Engineer: The starting design is an antibody Fv against a bacterial bleomycin resistance protein. How does it sit?

Target: MTKITFNHVIPQFRIFDVDKAKEFYLKFLGFELKWEYRSDEAGPVYMEVSKADFSIHLTENHGDCCPGSSVFIWMNGIDNYYQEISCRDYPFMNPQIEDASWGARLMIVIDPFGNKIMFNESTDK

Starting design: VH: QVQLQQSGPELVRPGVSVKISCKGSGYNIRYSNIHWVKQSHAESLEWIGVINSFNDKTNYNQKFKDKATMTVDISSSTAYLELARLTSEDSAIYYCARLSVWVNTLAYWGQGTLVTVSS VL: DIVMTQTPKFLLVSAGDKVTITCKASQSVFLPLTWYQQKPGQSPKLLIYYVFNRHAGVPDRFTGSGYGTDFTFTISTVQAEDLAVYFCQQNFYRPLTFGGGTKVEIK

Modelled complex:
């Protein structure tokens, strides 16, 4: 009998401009474009971007998801990641780290479409 | 609670420099960005620039690049705006402001520092 | 620089009136569009961020709408305490730019 396993979760984010999404996720956040799908040249894009073990699907398809979604993720190396993205010349997102009441150091990034990623590093030892 | 406390009013003569302070509390300034905004009159707000406390990287509005110098002292949790070679056009209220990570816009503002340039 | 054209410059209204303020960007600024309230003698106060979202503690009579270049801020039933100057601001492009402000007075 095969045991039920769930491997990993890929959030879907609604986007409205592919070029602006690529500026944010690839150039600013340092994610890698894994693949991009478009049914025709004028059709909506669906794509996967990833960094380390974290993958996101970005969709122009109406009905896949609502805009303004949010993801909470536990991570390690938040200071290194903050340093990485703070050195980039990205005009509208200015990352900050704050202490969170749930025992984490928190960095929130918000894309041009209102989607949030809440990067959390536990303060537990 | 996040608070930004600015230095008091300045009355100065033309040609002099002034340095405005902005002391922060209730957050870790090391991982923060401090913005400066000029208000010449009730209906005129202008962004001067932003300084990143972690790496001292600055981005100035080109209009203010030869007028303003932003610095930060992490040990005292204080950001500074220096205005050089003051003229009457520099008379204004100057604000420091900080983003909230939750909203990515200027949610926390200092009380303002009035600078008056008179002969 | 992105020019934010805010209209009207001045409104004189009665308590209970609907206030509508518009802000037009010289090019698309997407969603990072903010509305501030500045009461006499005070610092600007964040009301609306990312076009639609009320900041914590902001009453539901304040709403925002729009996308791209055309944005609207509404006070559904204005109250005496809403006497202020209101500003839009885009924070998608540098330099960050503000609208010219709308002074709202209550008669």
């Amino acid at each position: 009998m095969t045991k039920i396993t769930f491997n990993h979760v890929i959030p879907q984010f609604r986007i409205f401009d592919v070029d602006k999404a690529k500026e944010f996720y690839l150039k600013f956040l340092g994610f890698e474009l894994k693949w991009e799908y478009r049914s025709d040249e004028a059709g909506p894009v669906y794509m996967e971007v990833s960094k380390a073990d974290f993958s996101i699907h970005l969709t122009e398809n109406h009905g896949d998801c609502c805009p303004g979604s949010s993801v909470f993720i536990w991570m390690n190396g938040i200071d290194n990641y903050y340093q990485e993205i703070s050195c980039r010349d990205y005009p509208f997102m200015n990352p900050q780290i704050e202490d969170a009441s749930w025992g984490a150091r928190l960095m929130i990034v918000i894309d041009p479409f209102g989607n949030k990623i809440m990067f959390n590093e536990s303060t537990d030892k | 609670q996040v608070q930004l406390q600015q230095s008091g009013p300045e009355l100065v003569r033309p040609g002099v420099s002034v340095k405005i302070s902005c002391k922060g509390s209730g957050y870790n300034i090391r991982y923060s960005n401090i913005h400066w905004v000029k208000q010449s009159h009730a209906e005129s707000l202008e962004w001067i620039g932003v300084i990143n406390s972690f790496n001292d990287k600055t981005n100035y509005n080109q209009k203010f690049k030869d007028k303003a110098t932003m610095t930060v002292d992490i040990s005292s949790s204080t950001a500074y705006l220096e205005l050089a070679r003051l003229t009457s056009e520099d008379s204004a209220i100057y604000y420091c402001a900080r983003l909230s990570v939750w909203v990515n816009t200027l949610a926390y503002w200092g009380q303002g520092t009035l600078v008056t340039v008179s002969s | 620089d992105i020019v934010m054209t805010q209209t009207p410059k001045f409104l004189l209204v009665s308590a209970g009136d609907k206030v509508t303020i518009t802000c037009k960007a010289s090019q698309s600024v997407f969603l990072p569009l903010t509305w501030y309230q500045q009461k006499p003698g005070q610092s600007p106060k964040l009301l609306i961020y990312y076009v639609f979202n009320r900041h914590a503690g902001v009453p539901d009579r304040f709403t925002g709408s729009g996308y791209g270049t055309d944005f609207t801020f509404t006070i559904s039933t204005v109250q005496a305490e809403d006497l202020a100057v209101y500003f839009c601001q885009q924070n998608f492009y540098r330099p960050l730019t503000f609208g010219g402000g709308t002074k709202v007075e209550i008669k």

Analyst: Every structure and effect here is a computer prediction, not a measurement. Numbering runs sequentially along each chain; binder residues carry VH or VL, and unlabelled ones are the target's. VH covers Y82, the loop around Q96 and the strand bearing L106 and I108. VL lies against K20, P91, F92, P112 and F113.

Engineer: One candidate changes VH F to N at position 54 and R to H at 98, plus VL N to R at 91 and Y to P at 93. VH F54 rests on Y82 and Q83, VH R98 pairs with E98, and VL N91 and Y93 graze F92 and K20 respectively. Is the complex more or less stable?

Analyst: Far less stable, by prediction. The binder can't be placed reliably, so no new contacts can be read and no single edit blamed.

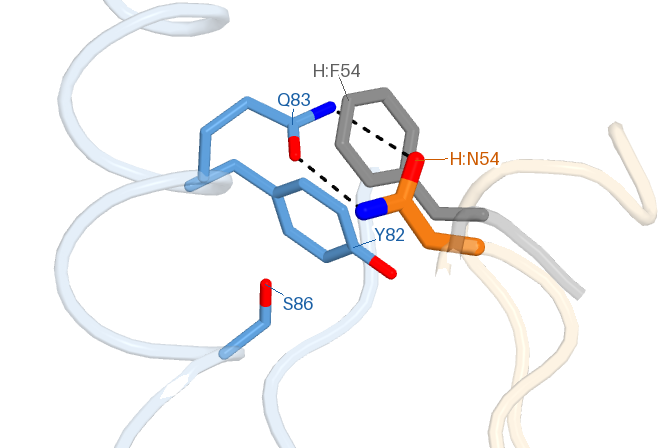
VH F to N at position 54 near Y82, Q83 and S86, with old side chains gray, new ones orange and target residues blue. Throughout, dashed lines are the polar contacts of just the one model drawn; the text counts only contacts that most of the models share.

Engineer: Take VL Y to R at position 93 alone, where the tyrosine just brushes K20. Tighter or looser than the incumbent?

Analyst: Predicted tighter, so it becomes the incumbent. The arginine forms a salt bridge with E23 and lies against P91, apparently outweighing the nearby positive charge of K20.

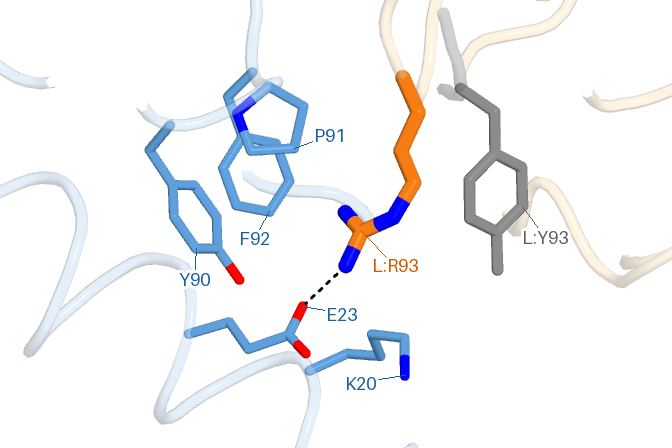
VL Y to R at position 93, with K20, E23 and P91.

Engineer: In VH, take S to H at position 32, F to Q at 54, L to T at 99 and N to Y at 104. VH S32 skims Y82 and Q96, VH F54 covers Y82 and Q83, VH L99 meets M93 and Q96, and VH N104 touches I110. Verdict?

Analyst: Predicted detrimental. The histidine and threonine hydrogen-bond to Q96, and the tyrosine reaches M93 and I108 through I110, but packing on Q83 goes. Those losses of hydrophobic side chains may cost more than the new bonds repay.

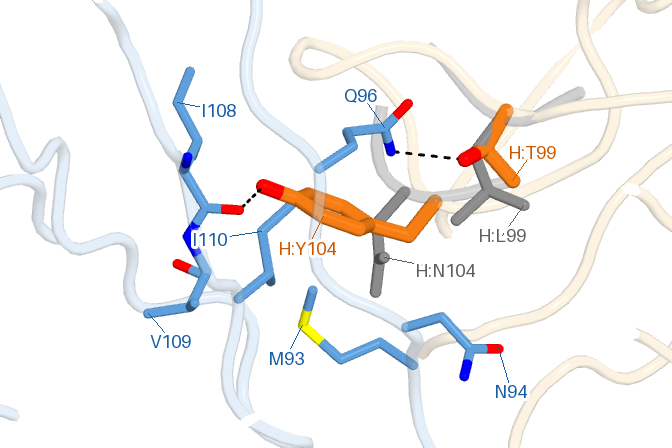
VH N to Y at position 104 and L to T at 99, with M93, Q96, I108 and I110.

Engineer: Consider VH L to I at position 99 and W to S at 102. The leucine touches M93 and bonds to Q96 through its backbone; the tryptophan nestles against L106, I108, M118 and the target's own W102. Does binding rise or fall?

Analyst: It is expected to fall. The isoleucine keeps its contacts, but the serine retains only a backbone bond to K116. Uncovering that hydrophobic patch is the likely cost.

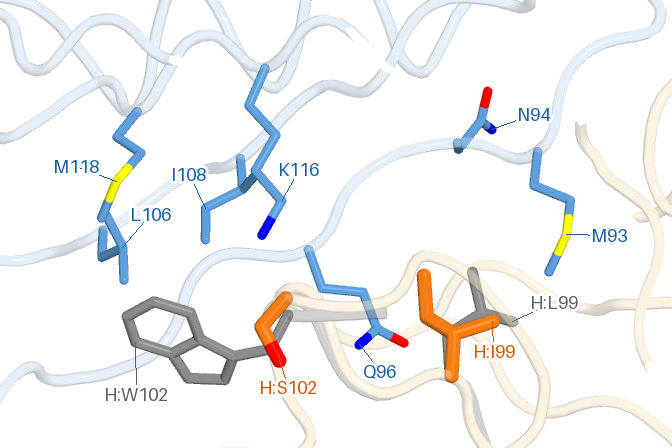
VH W to S at position 102 and L to I at 99, with M93, L106, I108 and M118.

Engineer: Now combine VH L to I at position 99, V to T at 103 and T to V at 105 with VL P to V at 32. VH L99 meets M93 and Q96, VH V103 grazes I110, VH T105 has no lasting contact, and VL P32 rests on P112. Is predicted binding stronger?

Analyst: Yes, and all four edits carry forward. VH I99 settles against P95 and Q96, VH V101 gains L106, and the other edited positions keep their roles. The credit can't be divided, but this further implicates the serine in the previous candidate.

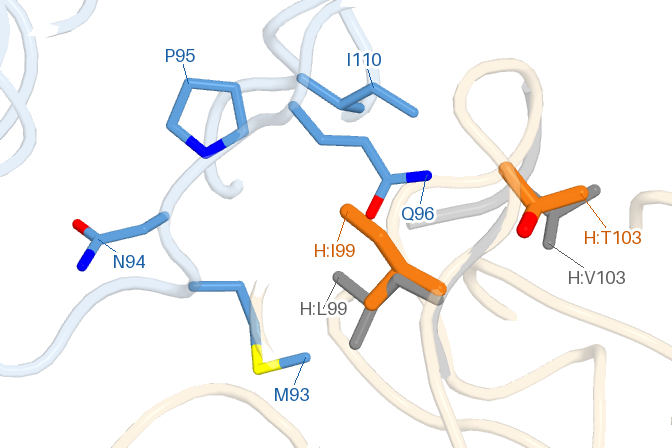
VH L to I at position 99 and V to T at 103, with P95, Q96 and I110.

Engineer: In VL, take F to Y at position 30 and Y to R at 49. VL F30 lies across D17, K20, P112 and F113, while the framework's VL Y49 skims K116. True or false: this outperforms the incumbent?

Analyst: False; it is predicted to underperform badly. VL Y30 keeps the packing and hydrogen-bonds to D17, while VL R49 finds no stable partner. The contacts don't explain so large a drop.

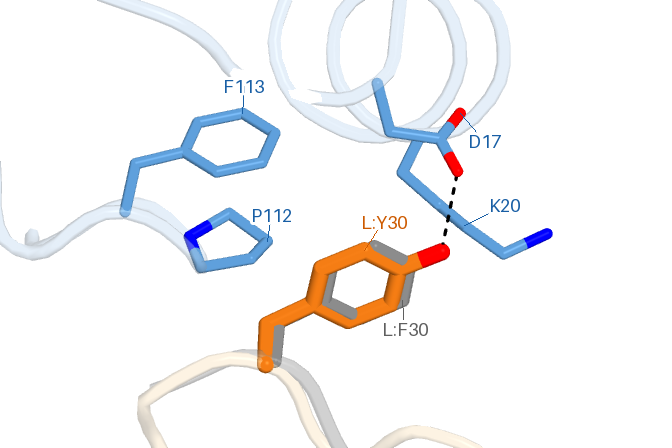
VL F to Y at position 30, with D17, K20, P112 and F113.

Engineer: Suppose VH F to L at position 54 joins VL L to Y at 96. The old residues sit on Y82 and Q83, and on M93, respectively. What happens to stability?

Analyst: The modelled complex is more stable, making this the incumbent. Both keep their packing, and VL Y96 adds hydrogen bonds to the backbone of P91 and F92. Anchoring that loop plausibly helps, though neither edit is isolated.

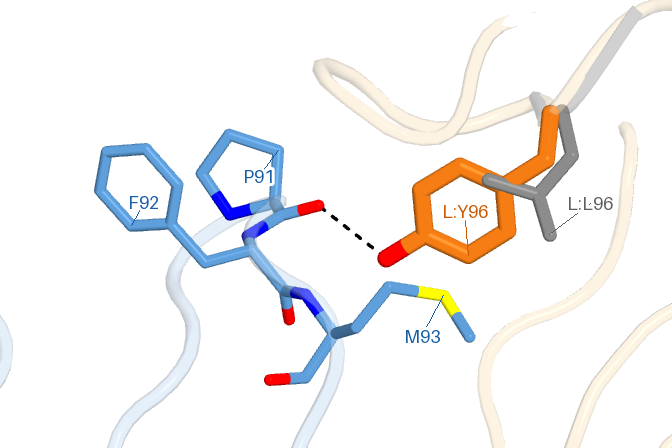
VL L to Y at position 96, with P91, F92 and M93.

Engineer: Another changes VH V to F at position 101 and W to F at 102, plus VL F to S at 30 and N to I at 91. VH V101 and W102 cover the strand around L106, VL F30 spans D17, K20, P112 and F113, and VL N91 touches M93. Tighter or looser?

Analyst: Much looser, as modelled. VH F101 loses M107 and I108, VH F102 packs only on I108, and VL S30 keeps only P112, while VL I91 still meets M93. Thinner packing on two patches probably explains it.

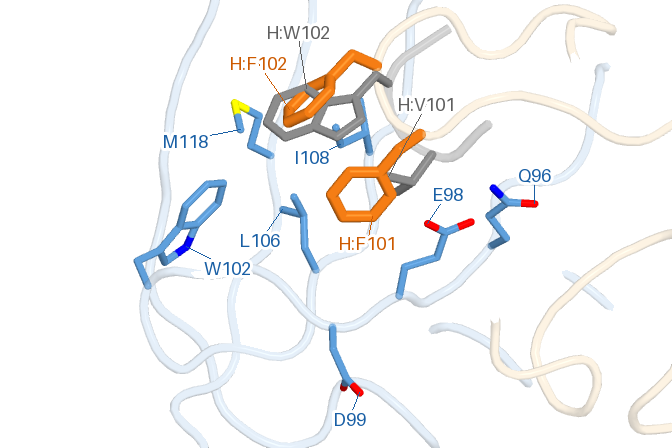
VH W to F at position 102 and V to F at 101, with E98, L106, I108 and M118.

Engineer: Take VH S to E at position 32 and L to F at 54, with VL L to I at 31 and R to F at 93. VH S32 bonds to Y82 and Q96, VH L54 covers Y82 and Q83, VL L31 holds P112 and F113, and VL R93 pairs with E23. Your verdict?

Analyst: Strongly detrimental in the prediction. The glutamate loses the serine's hydrogen bonds, VH F54 keeps only Q83, VL I31 loses the backbone bond to P112, and the E23 salt bridge disappears. These losses likely add up.

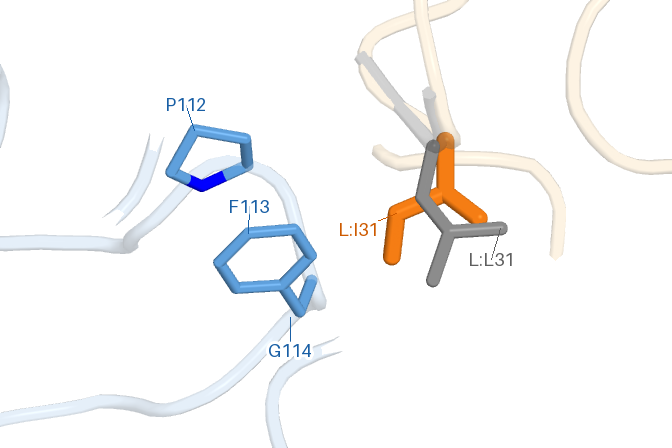
VL L to I at position 31, with P112, F113 and G114.

Engineer: What about VL F to Y at position 30 alone, where the ring covers D17, K20, P112 and F113? Would it raise or lower binding?

Analyst: Neither; predicted binding barely moves, so the incumbent stays. The hydroxyl bonds to D17, but VL Y96 loses its bond to F92. This points to VL Y to R at position 49 as the earlier pair's problem, although the incumbent has since changed.

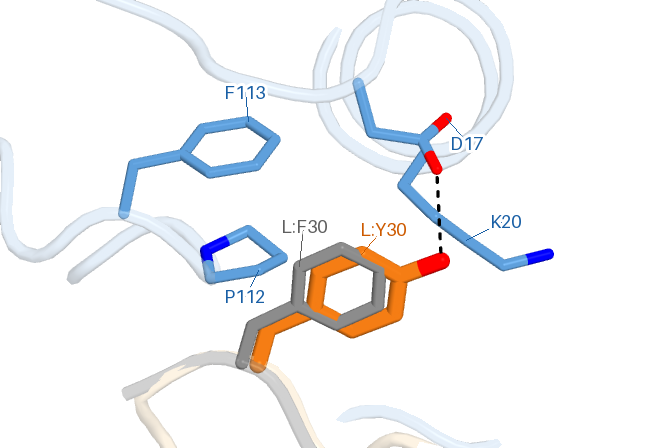
VL F to Y at position 30, beside D17, K20, P112 and F113.

Engineer: Consider VL L to M at position 31. The leucine leans on F113 and shares a backbone bond with P112. Does it bind more strongly?

Analyst: No, predicted binding is comparable, and it isn't kept. Methionine preserves both contacts and adds packing on P112, apparently doing much the same job.

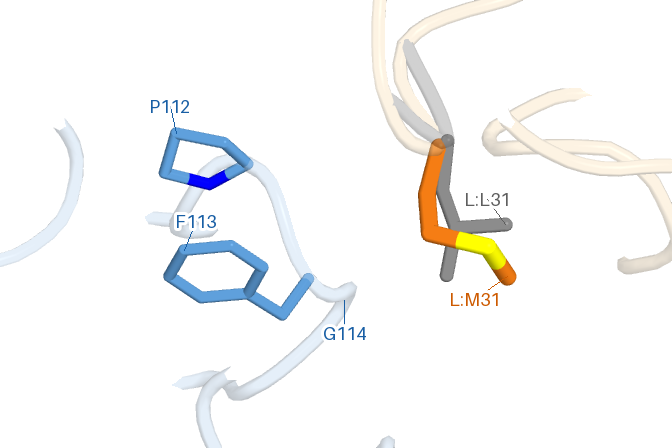
VL L to M at position 31, with P112, F113 and G114.

Engineer: Pair VL L to M at position 31 with VL F to I at 92, whose ring touches K20, P112 and the target's F92. True or false: this beats the incumbent?

Analyst: False; they are predicted to tie, and the incumbent stands. The methionine behaves as before, and the isoleucine gives up only K20, suggesting an aromatic ring is optional here.

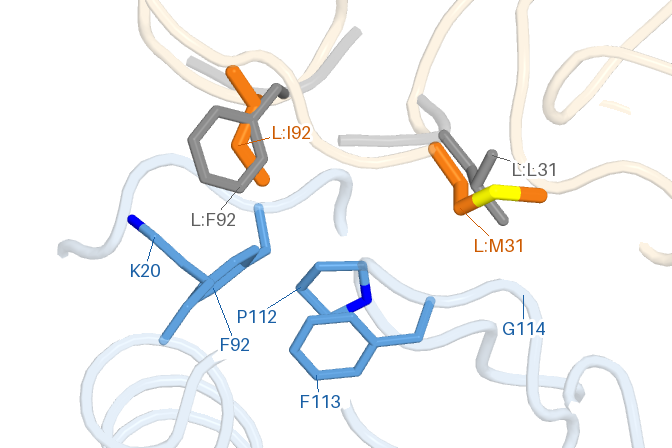
VL F to I at position 92 and L to M at 31, with the target's K20, F92, P112 and F113.

Engineer: Take VL Y to M at position 50. The tyrosine packs against I110 and hydrogen-bonds to its backbone. More or less stable?

Analyst: About equally stable, as computed, so nothing carries forward. Methionine keeps the packing without the bond, which therefore seems dispensable.

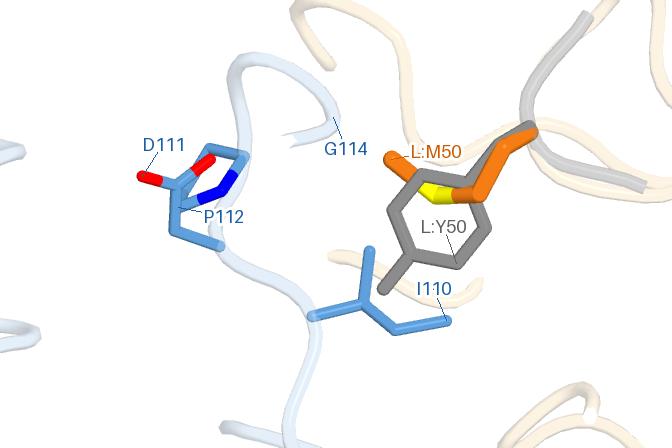
VL Y to M at position 50, with I110, P112 and G114.

Engineer: And VL R to H at position 94? The arginine forms a salt bridge with D89, bonds to Y90's backbone and lies on P91. Tighter or looser?

Analyst: Predicted looser. Histidine hydrogen-bonds to P91's backbone and to N94, but being shorter and mostly uncharged, it loses D89. That is the likely cost.

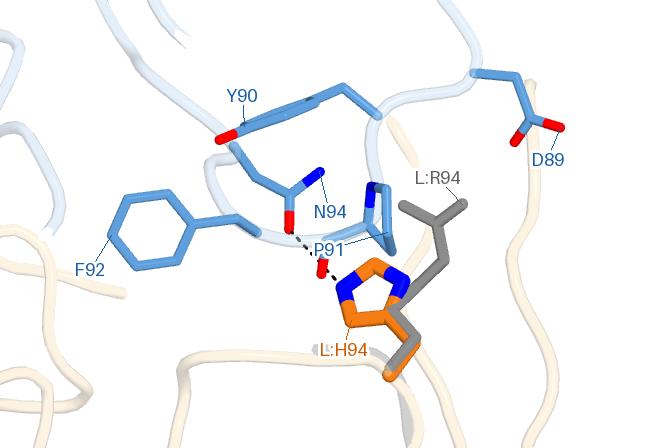
VL R to H at position 94, with D89, Y90, P91 and N94.

Engineer: Which design comes out best?

Analyst: The incumbent with VH L54, I99, T103 and V105 and VL V32, R93 and Y96. It is predicted to bind far better than the start, with a confidently modelled interface.

Final design: VH: QVQLQQSGPELVRPGVSVKISCKGSGYNIRYSNIHWVKQSHAESLEWIGVINSLNDKTNYNQKFKDKATMTVDISSSTAYLELARLTSEDSAIYYCARISVWTNVLAYWGQGTLVTVSS VL: DIVMTQTPKFLLVSAGDKVTITCKASQSVFLVLTWYQQKPGQSPKLLIYYVFNRHAGVPDRFTGSGYGTDFTFTISTVQAEDLAVYFCQQNFRRPYTFGGGTKVEIK

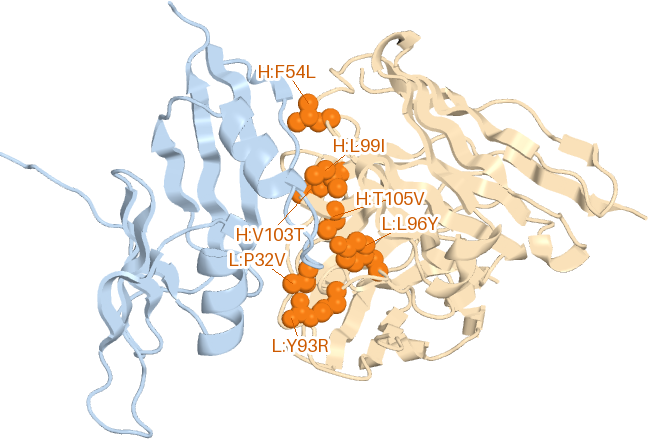
The final complex, with the target pale blue, the binder pale orange and side chains differing from the start as orange spheres.

Engineer: What does this target want from a binder?

Analyst: The predictions favor arginines at VL 93 and 94, facing E23 and D89, and tryptophan at VH 102 over L106, I108 and M118. With less certainty, since the edits come in groups, they favor aliphatic side chains at VH 54, 99 and 101, an aromatic ring at VL 30, and tyrosine at VL 96 to hold the loop's backbone. VH Y31 and R98 supply contacts to I97 and E98, while VL 31, 50 and 92 tolerate some hydrophobic swaps. They disfavor shrinking the large aromatic anchors, giving up salt bridges and, probably, arginine at VL 49. Extra hydrogen bonds alone don't guarantee a predicted gain.